Mutational analysis of a minibinder against Variola virus OPG106

The target is the dual specificity protein phosphatase OPG106 from Variola virus.

Target sequence: MDKKSLYKYLLLRSTGDMRRAKSPTIMTRVTNNVYLGNYKNAMNAPSSEVKFKYVLNLTMDKYTLPNSNINIIHIPLVDDTTTDISKYFDDVTAFLSKCDQRNEPVLVHCVAGVNRSGAMILAYLMSKNKESSPMLYFLYVYHSMRDLRGAFVENPSFKRQIIEKYVIDKN

Starting minibinder sequence: SAEEFRKLFDKFMAEAQELENKLYSPEGDLSEEEKEQIFDRLMEMVDELKERFADDIQEFLELLDEDDTRERRRRAR

This is the structural model for those sequences.
């Protein structure tokens, strides 16, 4: 079975009804220290009960959080079908792994907390896969996160980049 | 329980690996129905795992990290 056919089947089994997908409003703790959220969650991070050390800003908006000790890391991404986000997967997943190892809370966000930030969270979760079946691991993780979030990595180009890196190229 | 989940997860990973090997085989010309059956079975496994975990991704990640801890306990016995 060729890679194009594998993409087709994996995309079909990881696509929800986009008309029913709702942008989540509450940030999600994904691992002990890694959180997924939207732009409002980031603006409120200084007043959060979680004492964030980092905010990973994946929007095009370069902002500051005055009167806070939060370190903002800015990787500006466009949520479209042509942006290559896969070139950041190794650096972002390594950074998030270090945050977990050091017990340093980080909020990973974009505007809606769905596509750009969701894709980096999914990349991180896939990078932790030590199991022999990457297809089952991907399908389980994706659907669990989508059920939890309501909408999660709905951009098909970003989903394809994840599948290519962590499912198909692992063969 | 965590032990029951890990047993089910290991069983499903082994079965899924066999199914995935059929999909990757360059010599295998699976019909569209056979391919659909493989992905249907993978989704059945996903659904059963999710039912057992109640969609707690954090619990799933903790069980994966326990793989190294479980190995150390066996060696120490």
């Amino acid at each position: 079975m060729d890679k194009k056919s594998l993409y087709k089947y994996l995309l079909l089994r990881s696509t929800g009804d986009m008309r029913r997908a709702k942008s989540p409003t509450i940030m999600t703790r994904v691992t002990n220290n890694v959180y997924l959220g939207n732009y409002k969650n980031a603006m409120n991070a200084p007043s959060s009960e979680v004492k964030f050390k980092y905010v990973l800003n994946l929007t095009m908006d370069k902002y500051t959080l005055p009167n806070s000790n939060i370190n903002i890391i800015h990787i500006p991404l466009v949520d479209d079908t042509t942006t290559d986000i896969s070139k950041y997967f190794d650096d972002v997943t390594a950074f998030l792994s270090k945050c977990d190892q050091r017990n340093e809370p980080v909020l990973v966000h974009c505007v809606a907390g769905v596509n750009r930030s969701g894709a980096m969270i999914l990349a991180y979760l896939m990078s932790k896969n030590k199991e022999s079946s990457p297809m089952l691991y991907f399908l389980y993780v994706y659907h669990s996160m989508r059920d939890l979030r309501g909408a999660f990595v709905e951009n098909p180009s970003f989903k394809r980049q994840i599948i290519e890196k962590y499912v198909i190229d692992k063969n | 329980s965590a032990e029951e989940f890990r047993k089910l997860f290991d069983k499903f990973m082994a079965e899924a690996q066999e199914l995935e090997n059929k999909l990757y085989s360059p010599e295998g010309d699976l019909s569209e129905e056979e391919k659909e059956q493989i992905f249907d079975r993978l989704m059945e496994m996903v659904d059963e795992l999710k039912e057992r975990f109640a969609d707690d991704i954090q619990e799933f990640l903790e069980l994966l990290d326990e793989d190294d801890t479980r190995e150390r306990r066996r060696r120490a016995r």

All structures and effects described here are computed, and none rests on a binding measurement.

(1) R6V is predicted to be tolerated, performing about as well as the starting design. Binder Arg6, in helix 1, forms a salt bridge with Glu131 in a target loop, whereas valine makes no persistent contact. The ion pair therefore appears to contribute little. The starting sequence remains the working design.

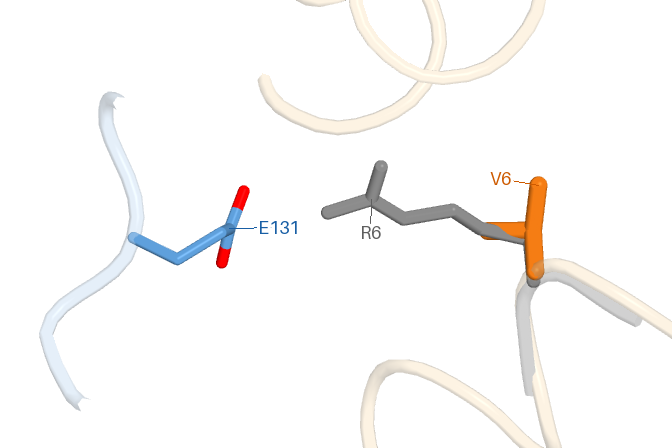
R6V and target Glu131, with the old side chain in gray, the new one in orange and the target in blue. Dashes in these pictures mark polar contacts in a single prediction; the description keeps to bonds found in a majority of the models.

(2) K35V is slightly favored by the calculation. At this position in binder helix 2, lysine and valine both lie against target Met1 and Tyr9. A compact nonpolar side chain may suit the methionine and the aromatic ring better than a flexible, charged one, although the unchanged partners leave the cause uncertain. K35V enters the working design.

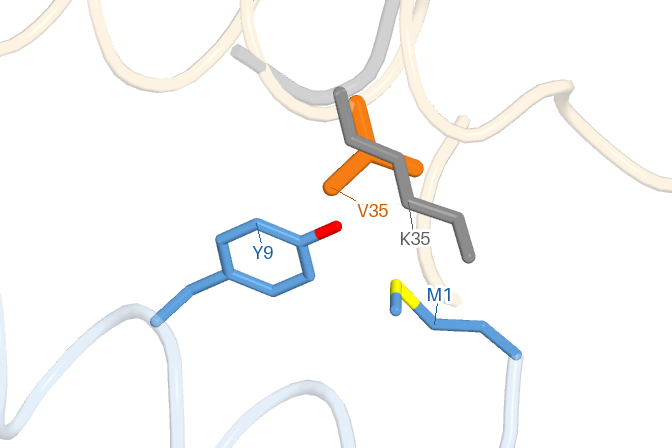
K35V beside target Met1 and Tyr9.

(3) Q58E is neutral in silico. Gln58, in binder helix 3, hydrogen-bonds to the backbone of target Arg29, while glutamate rests against that arginine and forms a salt bridge with it. Elsewhere, the salt bridge from binder Glu36 to target Arg13 disappears, which may offset any benefit. The mutation is not retained.

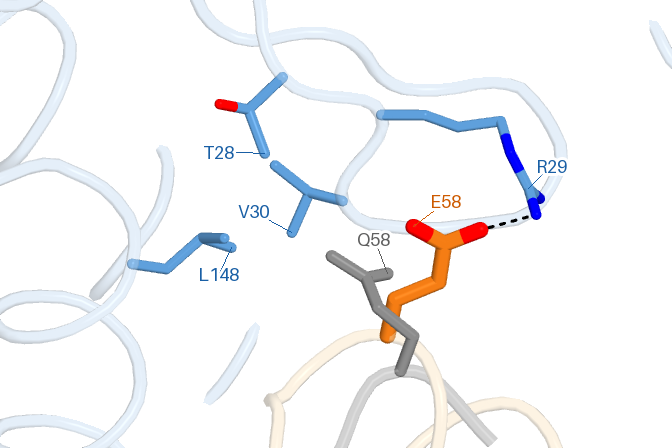
Q58E with target Thr28, Arg29, Val30 and Leu148.

(4) The E20Y variant is predicted to bind more weakly than the working design. Glu20, in binder helix 1, hydrogen-bonds to target Ser133 and to the backbone of Met135 and Leu136, near the start of a helix, where free amide groups commonly welcome a carboxylate. Tyrosine loses these bonds and contacts target Met135 and Asn171. The cost may come from fitting a bulky ring here, rather than from the missing bonds alone. Glu20 stays.

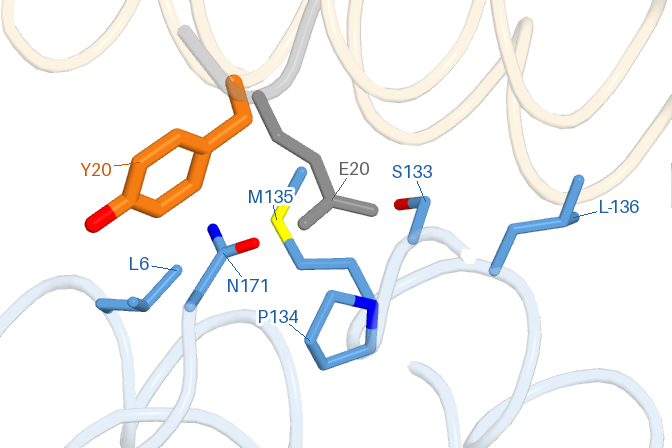
E20Y among target Leu6, Ser133, Pro134, Met135, Leu136 and Asn171.

(5) S25D+D65Q slightly outperforms the working design in silico. Ser25, in a binder loop, has no lasting partner, whereas Asp25 forms a backbone-to-backbone hydrogen bond with target Met1. In binder helix 3, Asp65 lies near the similarly charged target Asp100; neutral glutamine removes that pairing and only grazes target Thr31, Asn32, Asp100 and Lys128. Reduced repulsion and the new backbone bond are both plausible causes, and this variant cannot separate them. Both mutations are carried forward.

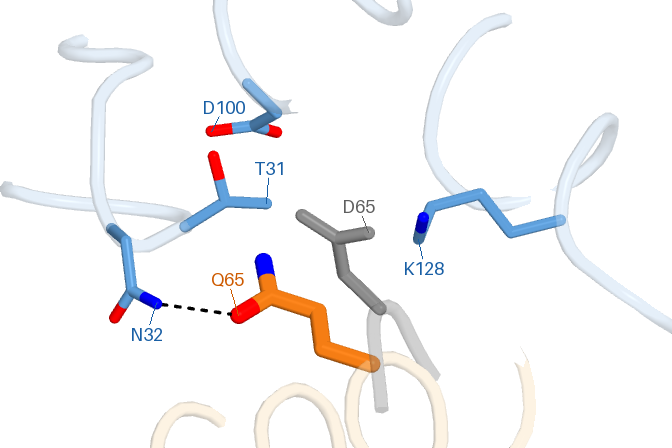
D65Q with target Thr31, Asn32, Asp100 and Lys128.

(6) E62I is predicted to be advantageous. Glu62, in binder helix 3, makes only marginal contact with target Arg29, while isoleucine lies along Arg29, Val30 and Thr31 of the same loop. The branched hydrocarbon probably covers nonpolar parts of this loop that a carboxylate serves poorly. Neighboring contacts also shift, with binder Leu61 exchanging target Leu125 for Val141. E62I joins the working design.

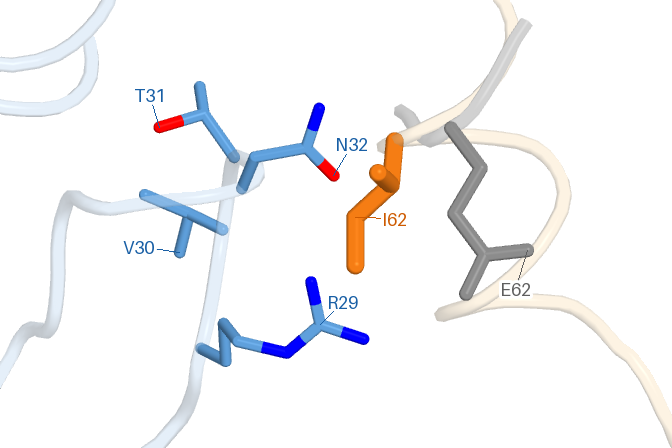
E62I with target Arg29, Val30, Thr31 and Asn32, the old binder superimposed on the new pose.

(7) M43W is disfavored by the calculation. Met43, in binder helix 2, sits among target Arg13, Leu139 and His143. Tryptophan keeps the last two but trades Arg13 for Ser14, and the distant binder Leu23 loses its backbone hydrogen bond to target Met1 as new bonds form nearby. This suggests that the rigid indole displaces the binder where flexible methionine fits. The mutation is set aside.

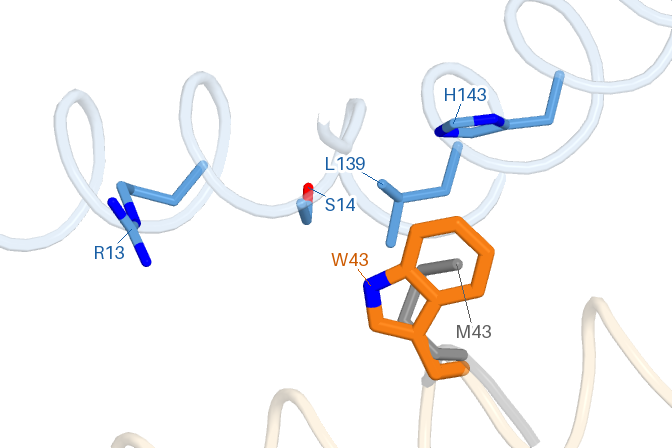
M43W among target Arg13, Ser14, Leu139 and His143.

(8) The R6F variant is predicted to bind worse. In the current working design, binder Arg6 only brushes target Glu131, and phenylalanine finds no stable partner. Since valine is tolerated here in the starting sequence, loss of charge is an unlikely sole cause. The ring may act indirectly, as binder Phe9 loses contact with target Tyr137, but the local contacts do not explain the result. Arg6 is kept.

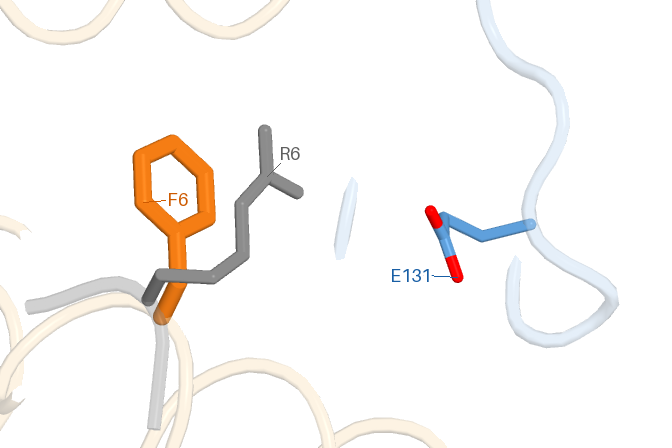
R6F shown with target Glu131.

(9) I57T+E66D leaves the prediction essentially unchanged. In binder helix 3, threonine preserves the contact of Ile57 with target Ser144 and adds Leu148. Binder Glu66 hydrogen-bonds to target Asn32, a contact that the shorter aspartate does not hold in this model. Either both changes are minor or they cancel, and neither is adopted.

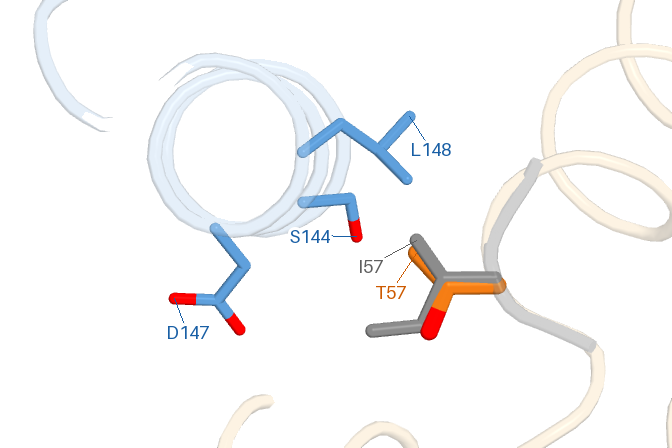
I57T near target Ser144, Asp147 and Leu148.

(10) K50W slightly underperforms in silico. Lys50, in binder helix 2, runs alongside target Tyr140 and His143 and forms a salt bridge with Asp147. Tryptophan keeps both ring contacts and replaces the salt bridge with a hydrogen bond to target Ser144. Binder Leu61 and Ile62 lose their contacts with target Ser144 and Arg29, respectively, so the indole may be crowding helix 3. The working design is unchanged.

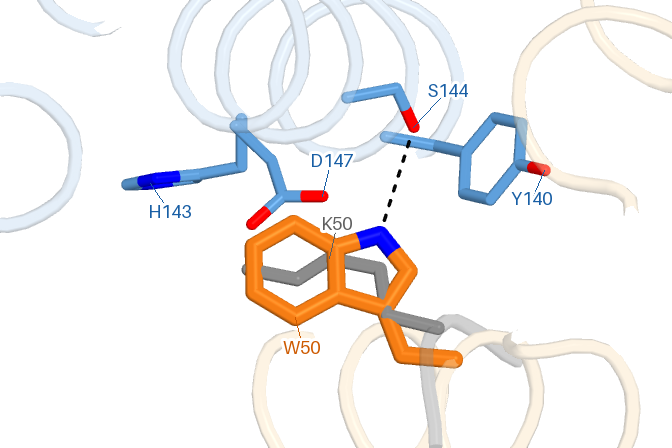
K50W with target Tyr140, His143, Ser144 and Asp147.

(11) E20V is predicted to be tolerated, with no net gain. Valine keeps contact with target Met135 but cannot reproduce the hydrogen bonds from binder Glu20 to the backbone of target Met135 and Leu136. Those bonds thus seem dispensable, which points to size or shape as the problem with tyrosine. The mutation is not carried forward.

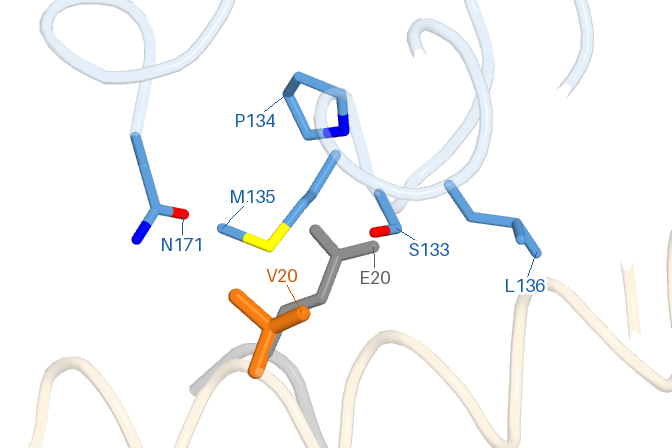
E20V among target Ser133, Pro134, Met135, Leu136 and Asn171.

(12) F12Y+F39K is predicted to be severely damaging. At position 12 of binder helix 1, either ring only skims target Leu136. Phe39, in binder helix 2, nestles among target Leu6, Tyr9, Leu10, Arg13 and Met135, whereas lysine retains only Tyr9, with a hydrogen bond involving the backbone. Replacing an aromatic ring with a charge in this largely hydrophobic site is the likelier cause, although neither mutation is tested alone. Both are discarded.

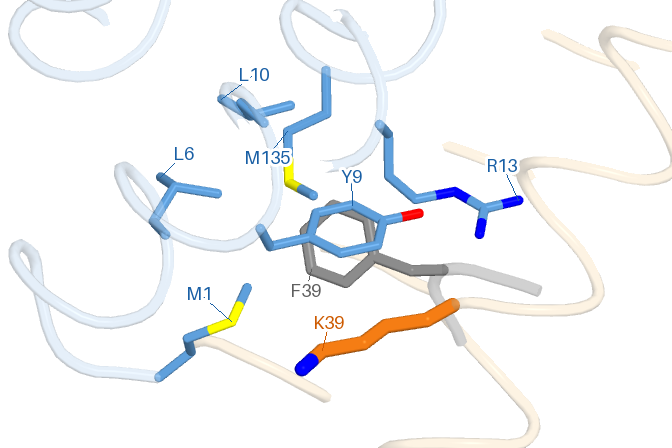
F39K with target Met1, Leu6, Tyr9, Leu10, Arg13 and Met135.

(13) M43A+D68E is neither favored nor disfavored by the calculation. Alanine gives up the contacts of binder Met43 with target Leu139 and His143 and scarcely reaches Arg13. At position 68 of binder helix 3, both acids lie against target Lys130. Unless D68E masks a loss, position 43 seems to accept a smaller side chain more readily than a larger one. Neither mutation is kept.

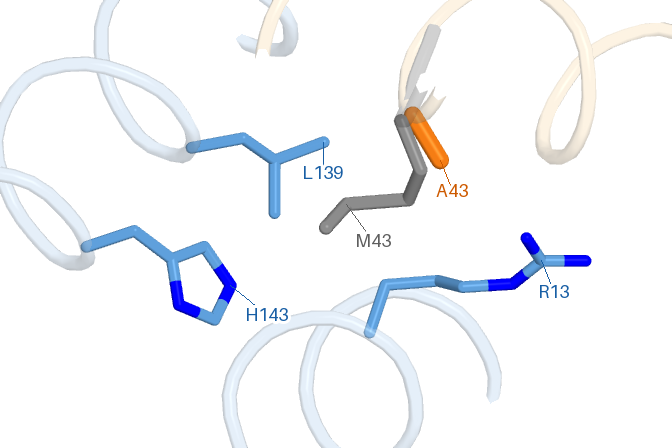
M43A beside target Arg13, Leu139 and His143.

(14) Y24L+Q65N is predicted to bind about as well as the working design. Tyr24, in binder helix 1, contacts target Leu6, Pro134 and Met135 and hydrogen-bonds to the Val167 backbone; leucine keeps only Met135. Binder Gln65 by now contacts target Thr31, Leu125 and Lys128 and hydrogen-bonds to Tyr137, while the shorter asparagine reaches only Thr31 and Lys128. The lost contacts may matter little or be balanced by shifts along helix 1. The pair is not adopted.

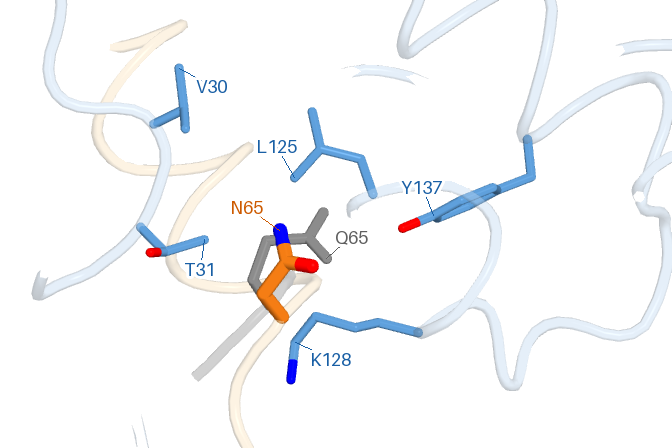
Q65N with target Val30, Thr31, Leu125, Lys128 and Tyr137.

(15) K50D is predicted to be tolerated. The salt bridge from binder Lys50 to target Asp147 gives way to two neighboring negative charges, normally an unfavorable exchange. However, the new aspartate hydrogen-bonds to target Ser144, and binder Asp68 gains salt bridges with target Lys128 and Lys130, which may compensate. With no net advantage, the working design stands.

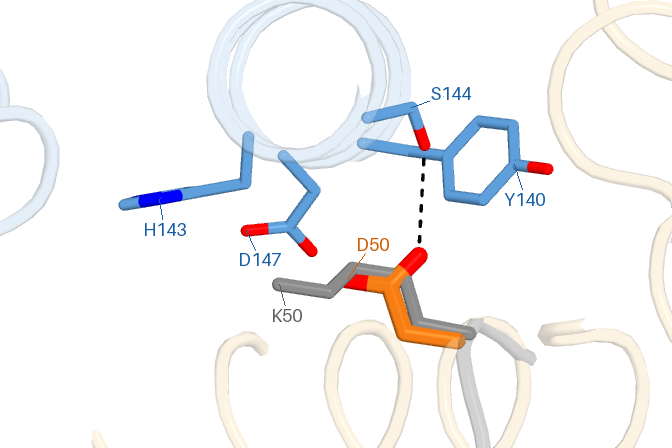
K50D near target Tyr140, His143, Ser144 and Asp147.

(16) I57P+E66D performs on a par with the working design in silico. Proline at binder position 57 contacts target Leu148 instead of Ser144, and binder Asp66 this time preserves the hydrogen bond to target Asn32. Proline lacks an amide hydrogen and often disrupts helices, and the contacts do not show why no penalty appears here. Neither mutation is retained.

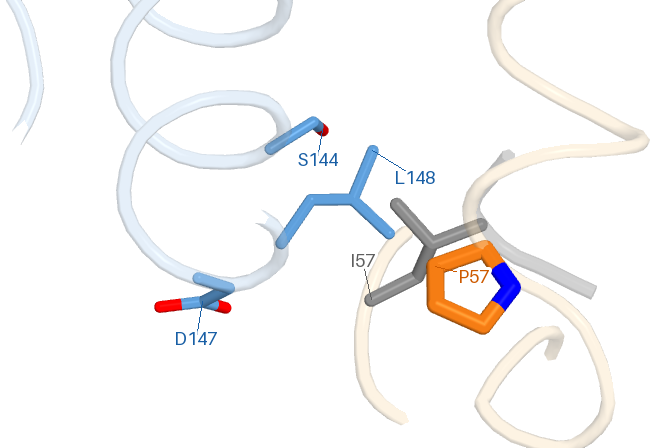
I57P with target Ser144, Asp147 and Leu148.

(17) K50M has no appreciable computed effect. Methionine loses the salt bridge of binder Lys50 but extends across target Tyr140, His143, Ser144 and Asp147. Together with K50D, this indicates that a positive charge is not required, and that the small penalty for tryptophan more likely reflects bulk. Lys50 remains.

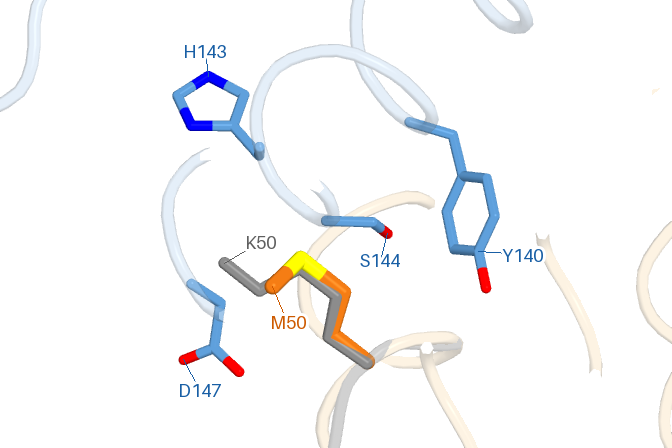
K50M alongside target Tyr140, His143, Ser144 and Asp147.

The best design overall is variant 6, which carries S25D+K35V+E62I+D65Q relative to the starting sequence. It is predicted to bind far better than the start, and its interface is modelled with confidence.

Final sequence: SAEEFRKLFDKFMAEAQELENKLYDPEGDLSEEEVEQIFDRLMEMVDELKERFADDIQEFLILLQEDDTRERRRRAR

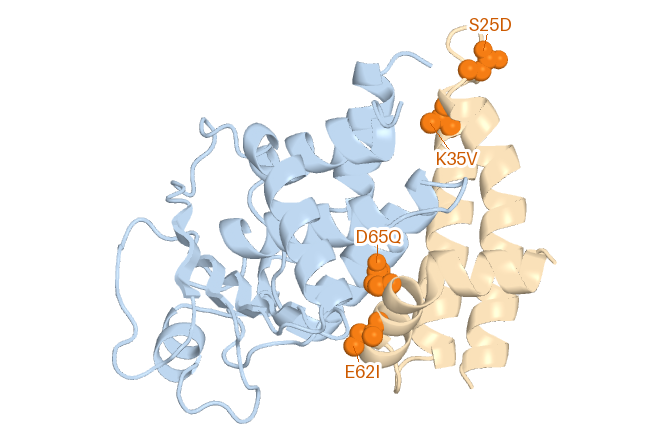
The whole final complex, with the target in pale blue, the binder in pale orange and the side chains that differ from the start as orange spheres.

The predictions favor a binder that covers the target's helical surface with nonpolar side chains. Binder Phe39 is the likeliest anchor, with its ring among target Leu6, Tyr9, Leu10 and Met135. Binder Met13, Ala16, Leu42, Met45, Val46 and Leu49 continue this face across target Leu136, Tyr137, Leu139 and Tyr140, and binder Leu61 meets target Val141 and Met145, though no variant tests these positions. The clearest single gain comes from a branched nonpolar residue at binder position 62, facing the target loop from Arg29 to Thr31, and a smaller one from valine at 35. A neutral amide at 65, near target Asp100, is slightly favored in combination with aspartate at 25.

The calculations are largely indifferent to the salt bridges at binder positions 6, 50 and 58 and to the hydrogen bonds of binder Glu20. They disfavor the large aromatic residues tried at 6, 20 and 43, and mildly at 50, all positions where smaller side chains are accepted. Above all, they argue for keeping position 39 hydrophobic, since the double mutant that places lysine there shows the largest predicted loss.